How could a small helical protein grip a surface where oily side chains lay right beside charged ones? That was the problem posed by this site on a DUF2380 domain-containing protein from Corallococcus. Aromatic and aliphatic groups offered surface to bury, while the acids and bases around them needed either partners or water.

The target sequence was: MPSEVKRQKAMEEWAKRPKERHHIFPQAFKNHFDAKLIDIHQYVIAIDADLHRRIHRGAGGGPWNQDWQIFIDDQGQRGSREQHFDYASLMIQKYGLFGLTMTYWQQVDLAPIPVGD

The starting binder, a minibinder of 70 residues, was: SRLLRELKERLYRLRDRMVAAINAGDKEAEKRIAGEMEDAVFEAKALSADDQVEFLRVLFLVADEILRQR

This is the structural model for those sequences.
């Protein structure tokens, strides 16, 4: 079965689910990412709303922000931009965010822009 | 893997095409090429976990270069 057909079916199912915007590089650490020349507002994806709430549930912005804090404390101060992209890639895999919603350079039906971010 | 190498090469070719489309002001081409990148992401779901991480690393670098063109 062609991947285009499978992608279209997955997008139709995705379109029906409640979604929230997710900053891959958390806003809580914006100053750090700015110093690395990473514009966090360019790396915003739409993900399932229940998943987004779970990865931010709890103290310190939830597990997502806590994992980023650990990276920043351990390696991020001296780490290259590439190492930050490496960590982001690991985070996406860890939290099951890999899929067709990885289109942060495209402003179409998949990723409405957040107000005030 | 062979799929990983093919997908990475595809991302680099899509990057070059996207940069050209941006420079030409061709918004319809930008949209089509973005869709082709999304298709590559969907195909990458078949990769192993380690290969998916490497694919995503390349995707970030490609996206970063494209965004710098705007």
């Amino acid at each position: 079965m062609p991947s285009e057909v499978k992608r279209q079916k997955a997008m139709e199912e995705w379109a029906k689910r409640p979604k929230e915007r997710h900053h891959i590089f958390p806003q809580a650490f914006k100053n750090h990412f700015d110093a690395k020349l990473i514009d966090i507002h360019q790396y915003v994806i739409a993900i399932d709303a229940d998943l987004h709430r779970r990865i931010h549930r709890g103290a310190g912005g939830g597990p997502w922000n806590q994992d980023w804090q650990i990276f920043i404390d351990d390696q991020g101060q001296r780490g290259s931009r590439e190492q930050h992209f490496d960590y982001a890639s690991l985070m996406i895999q860890k939290y099951g965010l890999f899929g067709l919603t990885m289109t942060y350079w495209q402003q179409v039906d998949l990723a409405p822009i957040p107000v005030g971010d | 893997s062979r799929l990983l190498r093919e997908l990475k090469e595809r991302l680099y070719r899509l990057r070059d095409r996207m940069v050209a489309a941006i420079n030409a002001g061709d918004k319809e081409a930008e949209k089509r090429i973005a869709g082709e990148m999304e298709d590559a992401v969907f195909e990458a779901k078949a990769l192993s976990a380690d290969d998916q991480v490497e694919f995503l690393r390349v995707l970030f670098l490609v996206a970063d270069e494209i965004l710098r063109q705007r």

All structures and effects on binding here came from a predictive model, and none from the bench. The binder met the target with its second and third helices. Each candidate was made from, and compared with, the best design so far, which I'll call the parent.

We begin with Phe60Lys, in the binder's third helix. Phe60 sat among the target's Ile24, Phe25, Tyr43, Phe85, Ala88, Ser89 and Ile92. The variant was predicted to bind far worse, and the model could not place it with confidence. Burying a charge in that largely hydrophobic pocket was probably too costly.

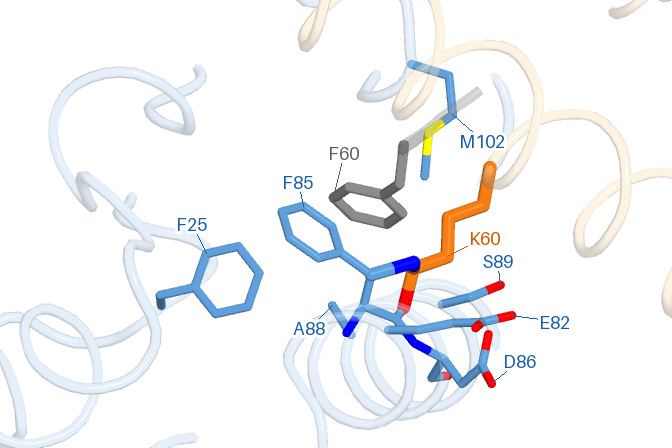
Phe60Lys is shown near target Phe25, Phe85 and Ala88, with the old side chain gray, the new one orange and target residues blue. Dashes in these pictures mark polar contacts in a single prediction; the description keeps to bonds found in a majority of the models.

Next came Phe60Ile/Asp64Glu. Besides the pocket residue, this changed Asp64, which formed a salt bridge with target Arg81 and touched Phe85. A quick look at the prediction showed a large loss, with no reliable complex. Branched isoleucine might have fitted the pocket poorly, though the longer acid could have contributed.

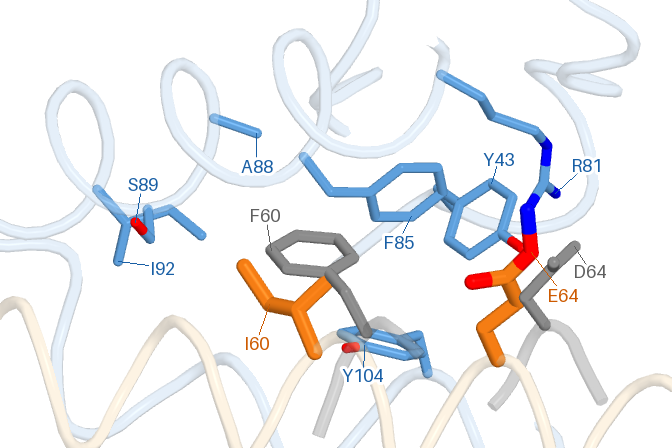
Phe60Ile/Asp64Glu is shown with target Tyr43, Arg81 and Phe85.

Val41Ala/Phe42His moved to the second helix, where Val41 rested on target Met102 and Phe42 on Lys6 and Arg7. Were the binder to take on both, the expected result would be weaker binding. Ala41 still reached Met102, but His42 found no steady partner, and binder Asp39 lost its salt bridge to Arg7. The smaller side chains may have left this edge poorly supported.

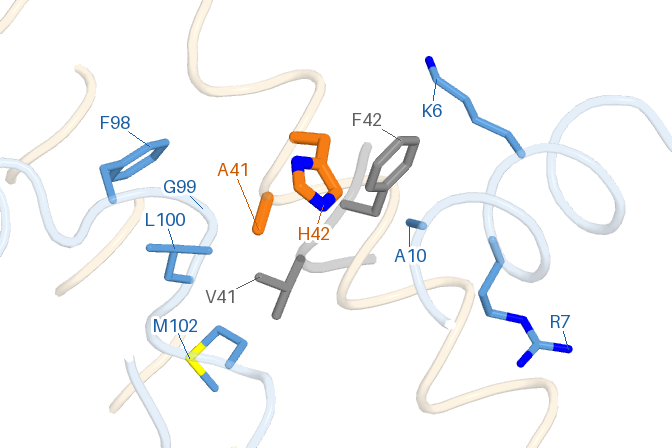
Val41Ala/Phe42His is shown with target Lys6, Arg7 and Met102.

Phe60Tyr/Arg68Gln added a hydroxyl to the pocket ring and neutralized Arg68, which lay near the like charge of target Arg81. The pair appeared, in the model, to impair binding severely. No trustworthy arrangement emerged, so any relief of repulsion was apparently outweighed.

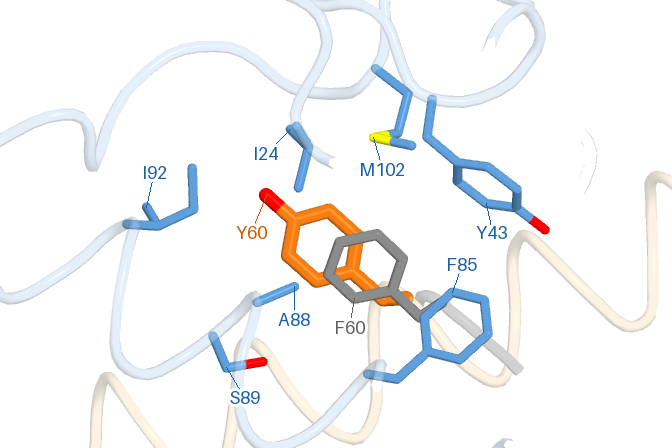
Phe60Tyr is shown with target Ile24, Tyr43 and Phe85.

Asp39Glu/Phe60Tyr combined the same tyrosine with a longer acid at Asp39, which paired with target Arg7 and lay close to Glu4. This variant was also predicted to bind far worse, again without a dependable structure. Tyrosine was common to both candidates, suggesting that the pocket could not accommodate its hydroxyl, although it was never tested alone.

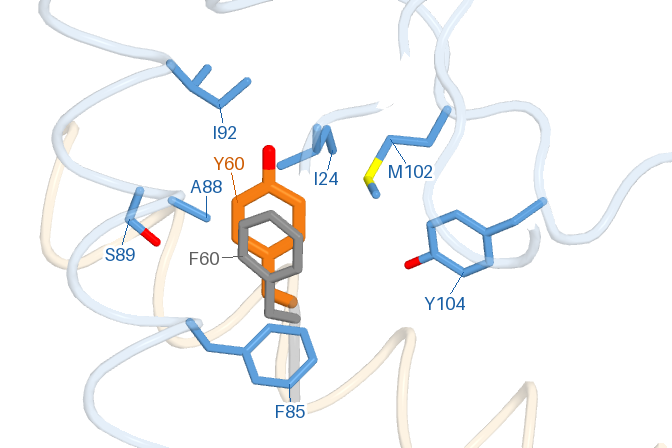
Phe60Tyr is shown with target Ile24, Ala88 and Ile92.

Glu38Asp shortened a second-helix acid that formed a salt bridge with target Arg7 and touched Thr103 and Gln106. On a quick pass, the prediction said it helped binding. Asp38 retained only the Thr103 contact, while binder Leu59 gained one with target Tyr104. Perhaps the shorter chain let the helices settle differently, but the contacts did not clearly explain the gain. This became the parent.

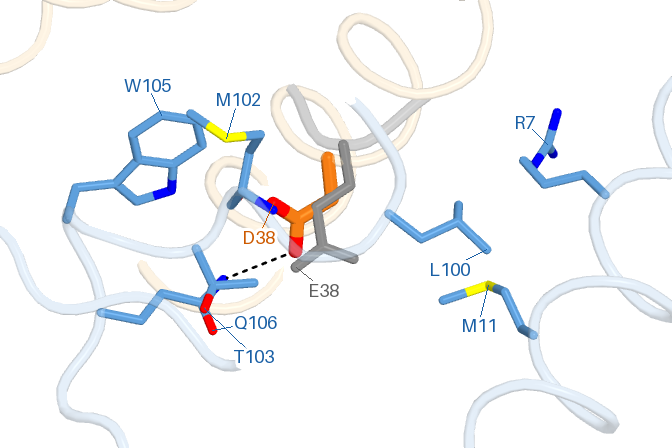
Glu38Asp is shown with target Arg7, Thr103 and Gln106.

Met37Asn/Leu56Lys altered the binder's Met37, which lay against target Trp105, and Leu56, which touched Ser89, Ile92 and Phe98. With both, the predicted result would be a large loss of binding. The model found no convincing placement. An amide against tryptophan or a long, charged chain beside hydrophobic residues could each have been responsible.

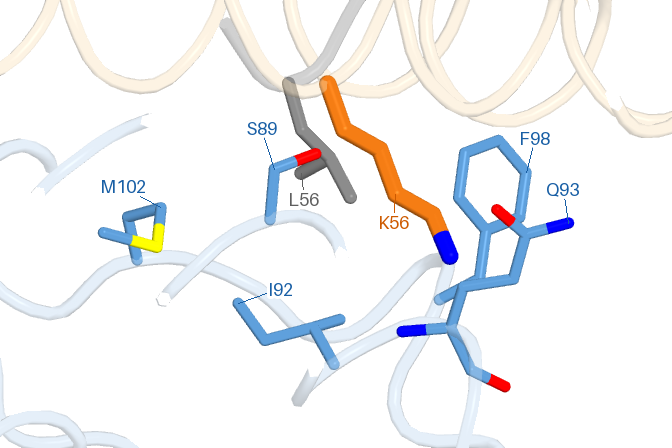
Leu56Lys is shown with target Ser89, Ile92 and Phe98.

Phe60Met put a flexible chain in place of the pocket ring, which in this parent also touched target Tyr104. It appeared to weaken computed binding greatly. Methionine kept Ile24, Phe25, Phe85 and Tyr104 but lost Tyr43, Ala88, Ser89 and Ile92. Hydrophobicity alone was apparently insufficient without the ring's broad, flat shape.

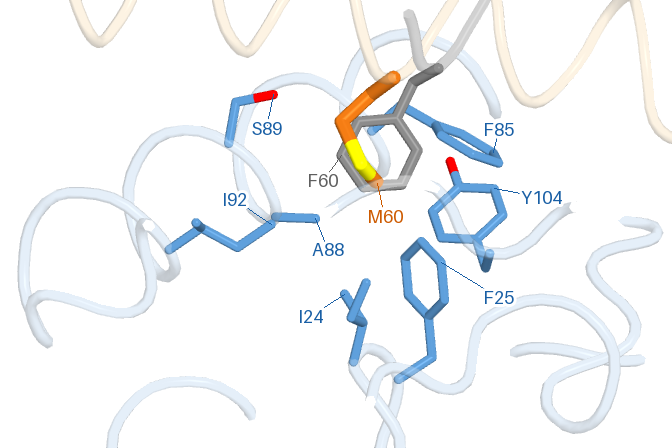
Phe60Met is shown with target Ile24, Phe25, Phe85 and Tyr104.

Val53Gln/Leu67Ile changed opposite ends of the third helix, where Val53 touched target Leu90 and Gln93, and Leu67 touched Gln42 and Tyr43. The variant was predicted to bind much more weakly. Ile67 kept the same partners, Gln53 shifted to Ser89 and Leu90, and binder Arg57 lost its salt bridge to Asp86 and its backbone hydrogen bond with Ser89. That disruption might explain the loss, though I could not assign it to either change.

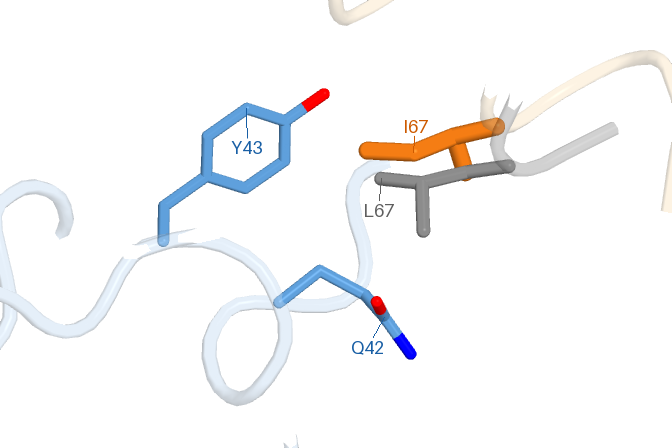
Leu67Ile is shown with target Gln42 and Tyr43.

Gly35His/Arg57His replaced that same Arg57, along with a second-helix glycine that only grazed target Gln106. A quick reading of the prediction suggested no real change in binding. His35 remained peripheral. His57 hydrogen-bonded to Glu82 and the Asp86 backbone, kept the Ser89 bond and leaned on Phe85, plausibly compensating for the missing salt bridge. The parent stayed.

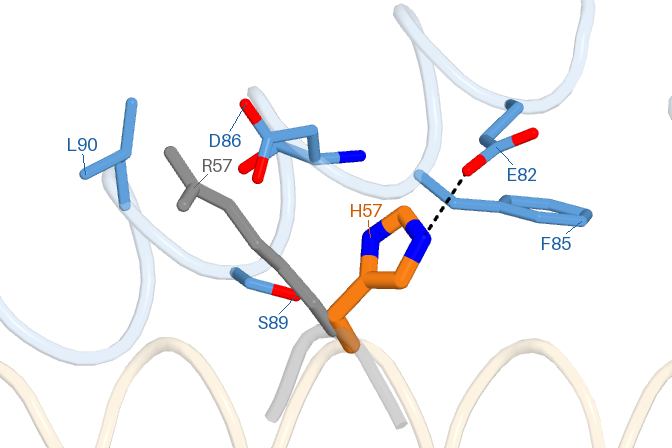
Arg57His is shown with target Glu82, Phe85, Asp86 and Ser89.

Lys45Gln/Leu56Ser changed the binder's Lys45, which lay on target Phe98 and Gly99, and Leu56, beside Ser89, Ile92 and Phe98. Were the binder to adopt both, the model would expect improved binding. Gln45 kept the same partners, while Ser56 touched only Ser89. Fewer contacts hardly explained a gain, though a small polar residue may have eased crowding. Both changes went into the new parent.

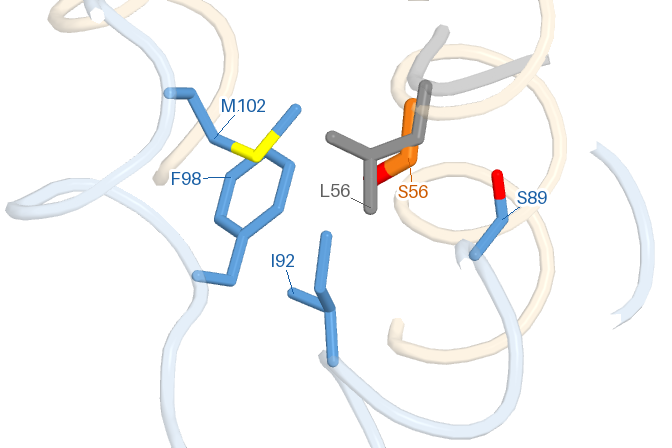
Leu56Ser is shown with target Ser89, Ile92 and Phe98.

Leu59Phe/Phe60Trp enlarged both the pocket residue and its neighbor Leu59, which touched target Met102 and Trp105. The pair appeared to impair predicted binding heavily. Phe59 kept those partners, while Trp60 reached Ile45 and Met102 but lost Phe25, Ala88 and Tyr104. Binder Asp38 also lost the contacts with Arg7 and Gln106 that it made in this parent. The added bulk probably shifted the binder's seating.

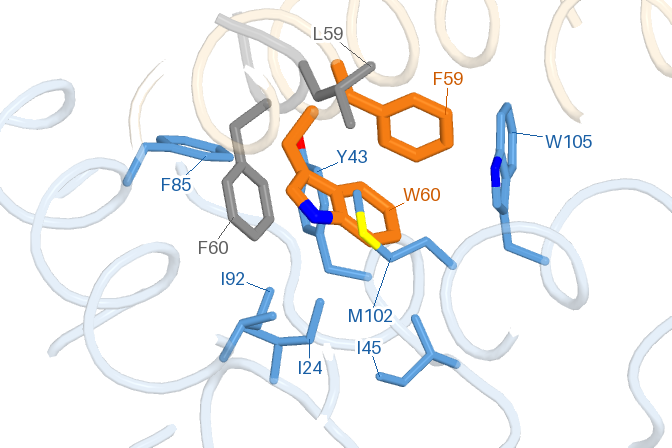
Leu59Phe/Phe60Trp is shown with target Ile45, Met102 and Trp105.

Ala49Ser/Phe60Ile revisited isoleucine in place of the pocket ring, alongside a change at Ala49, which scarcely reached target Gln93. The variant was predicted to bind far worse and could not be positioned reliably. With Ala49 so marginal and isoleucine faring badly twice, the missing ring was the likelier cause.

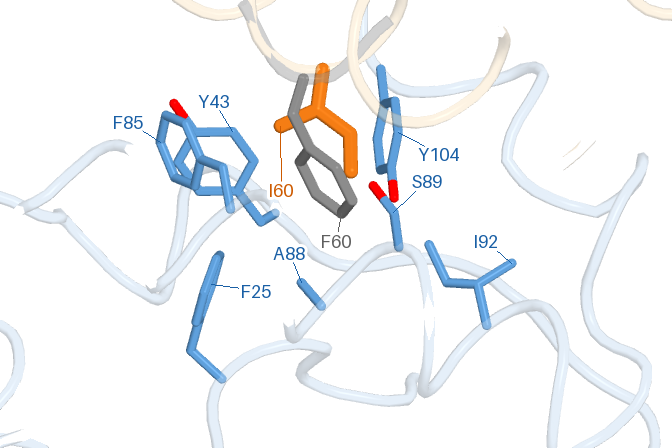
Phe60Ile is shown with target Phe25, Tyr43, Phe85 and Ile92.

Phe60Leu tested another aliphatic shape in the space Phe60 occupied between target Phe25, Tyr43 and Phe85. In brief, the prediction showed a large drop in binding. Leucine touched only Ala88, and a new hydrogen bond from binder Asp64 to Tyr43 did not make up for it. The pocket was presumably left underfilled.

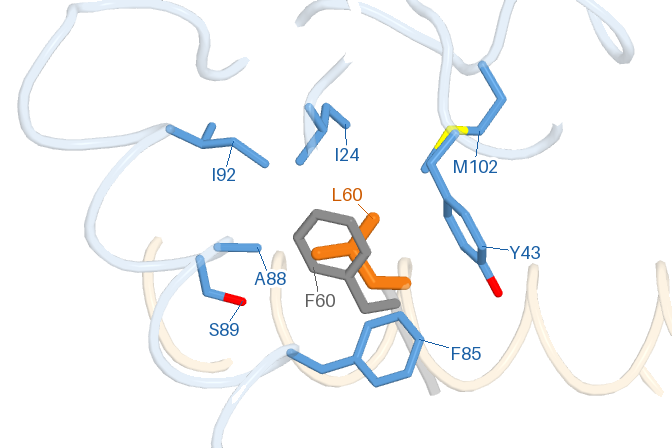
Phe60Leu is shown with target Tyr43, Phe85 and Ala88.

Phe42Tyr added a hydroxyl to the binder ring lying against target Lys6 and Arg7. The expected result would be essentially unchanged binding. Tyr42 kept both contacts, probably because the ring was preserved and its hydroxyl could face water. The change was not carried forward.

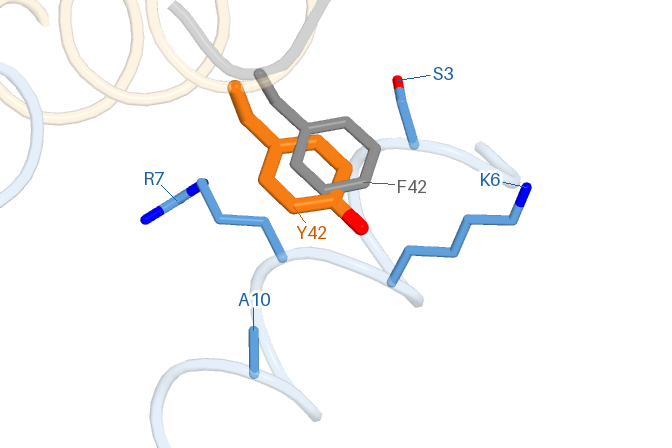
Phe42Tyr is shown with target Lys6 and Arg7.

Asp39Thr/Ser56Ala removed the binder's acid near target Glu4 and Arg7, and its hydroxyl beside Ser89. The pair appeared to impair modelled binding. Thr39 touched Ser3 and hydrogen-bonded to Glu4 and Arg7, while Ala56 still touched Ser89. The lost salt bridge, the lost hydroxyl or both may have outweighed the new bonds.

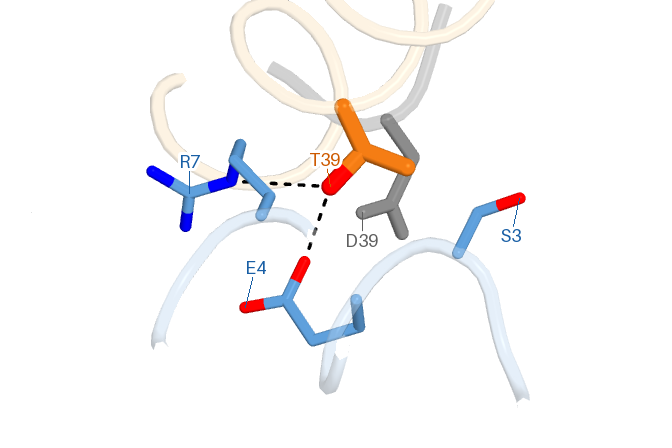
Asp39Thr is shown with target Ser3, Glu4 and Arg7.

Ala44Trp/Leu67Gln changed the binder's Ala44, against target Phe98, and Leu67, against Gln42 and Tyr43. The variant was predicted to bind about as well as the parent. Trp44 contacted Ile92 instead, and Gln67 stayed on Gln42 while hydrogen-bonding to Tyr43. Some contacts disappeared elsewhere, so gains and losses may have cancelled. Neither change was kept.

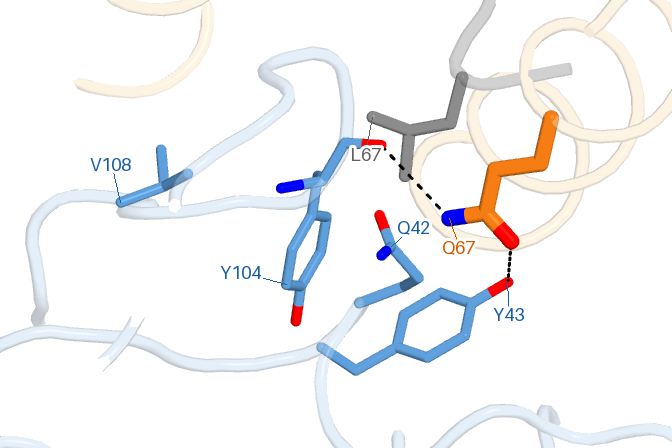
Leu67Gln is shown with target Gln42 and Tyr43.

Gln45Lys/Ala63His restored lysine where Gln45 touched target Phe98 and Gly99, and enlarged Ala63, which touched Tyr104. A quick pass through the prediction indicated better binding. Lys45 lay on Phe98, while His63 hydrogen-bonded to the Gln42 backbone and nestled against Tyr43 and Trp105. A polar ring plausibly suited that mixed environment, although the two changes were not separated. This became the parent.

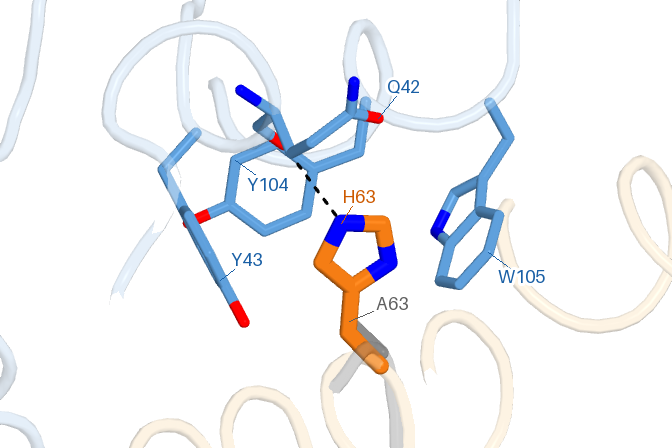
Ala63His is shown with target Gln42, Tyr43 and Trp105.

That candidate was the best overall. It differed from the start by Glu38Asp/Leu56Ser/Ala63His, had a confidently modelled interface, and was predicted to bind far better.

Its sequence was: SRLLRELKERLYRLRDRMVAAINAGDKEAEKRIAGEMDDAVFEAKALSADDQVEFSRVLFLVHDEILRQR

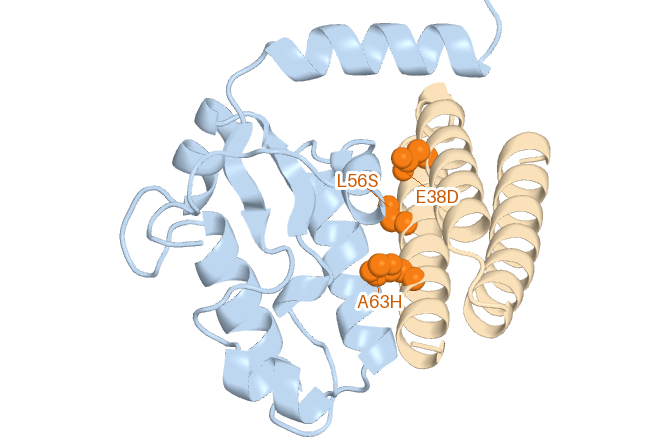
The final complex is shown with the target pale blue, the binder pale orange and the side chains that differ from the start as orange spheres.

So what did this target want? Above all, the predictions favored phenylalanine at binder position 60, in the pocket lined by target Ile24, Phe25, Tyr43, Phe85, Ala88 and Ile92. Every candidate replacing it fared far worse, whether the substitute was charged, aliphatic or a larger aromatic.

Around that anchor, they favored a short acid at binder position 38 and, on evidence from paired changes, serine at 56 and histidine at 63. Position 42 accepted either phenylalanine or tyrosine against target Lys6 and Arg7, and position 57 seemed to accept arginine or histidine near the target's acids. The best design also retained Met37 on target Trp105, Val41 on Met102 and Val53 on Leu90, with salt bridges from Asp39 to target Arg7 and from Asp64 to Arg81.

The predictions argued against disturbing Phe60 and, less certainly, against lysine at 56, polar replacements at 37 or 53, shrinking 41 and 42 together, or removing the charge at 39. They rewarded shape and placement more than sheer amount of contact.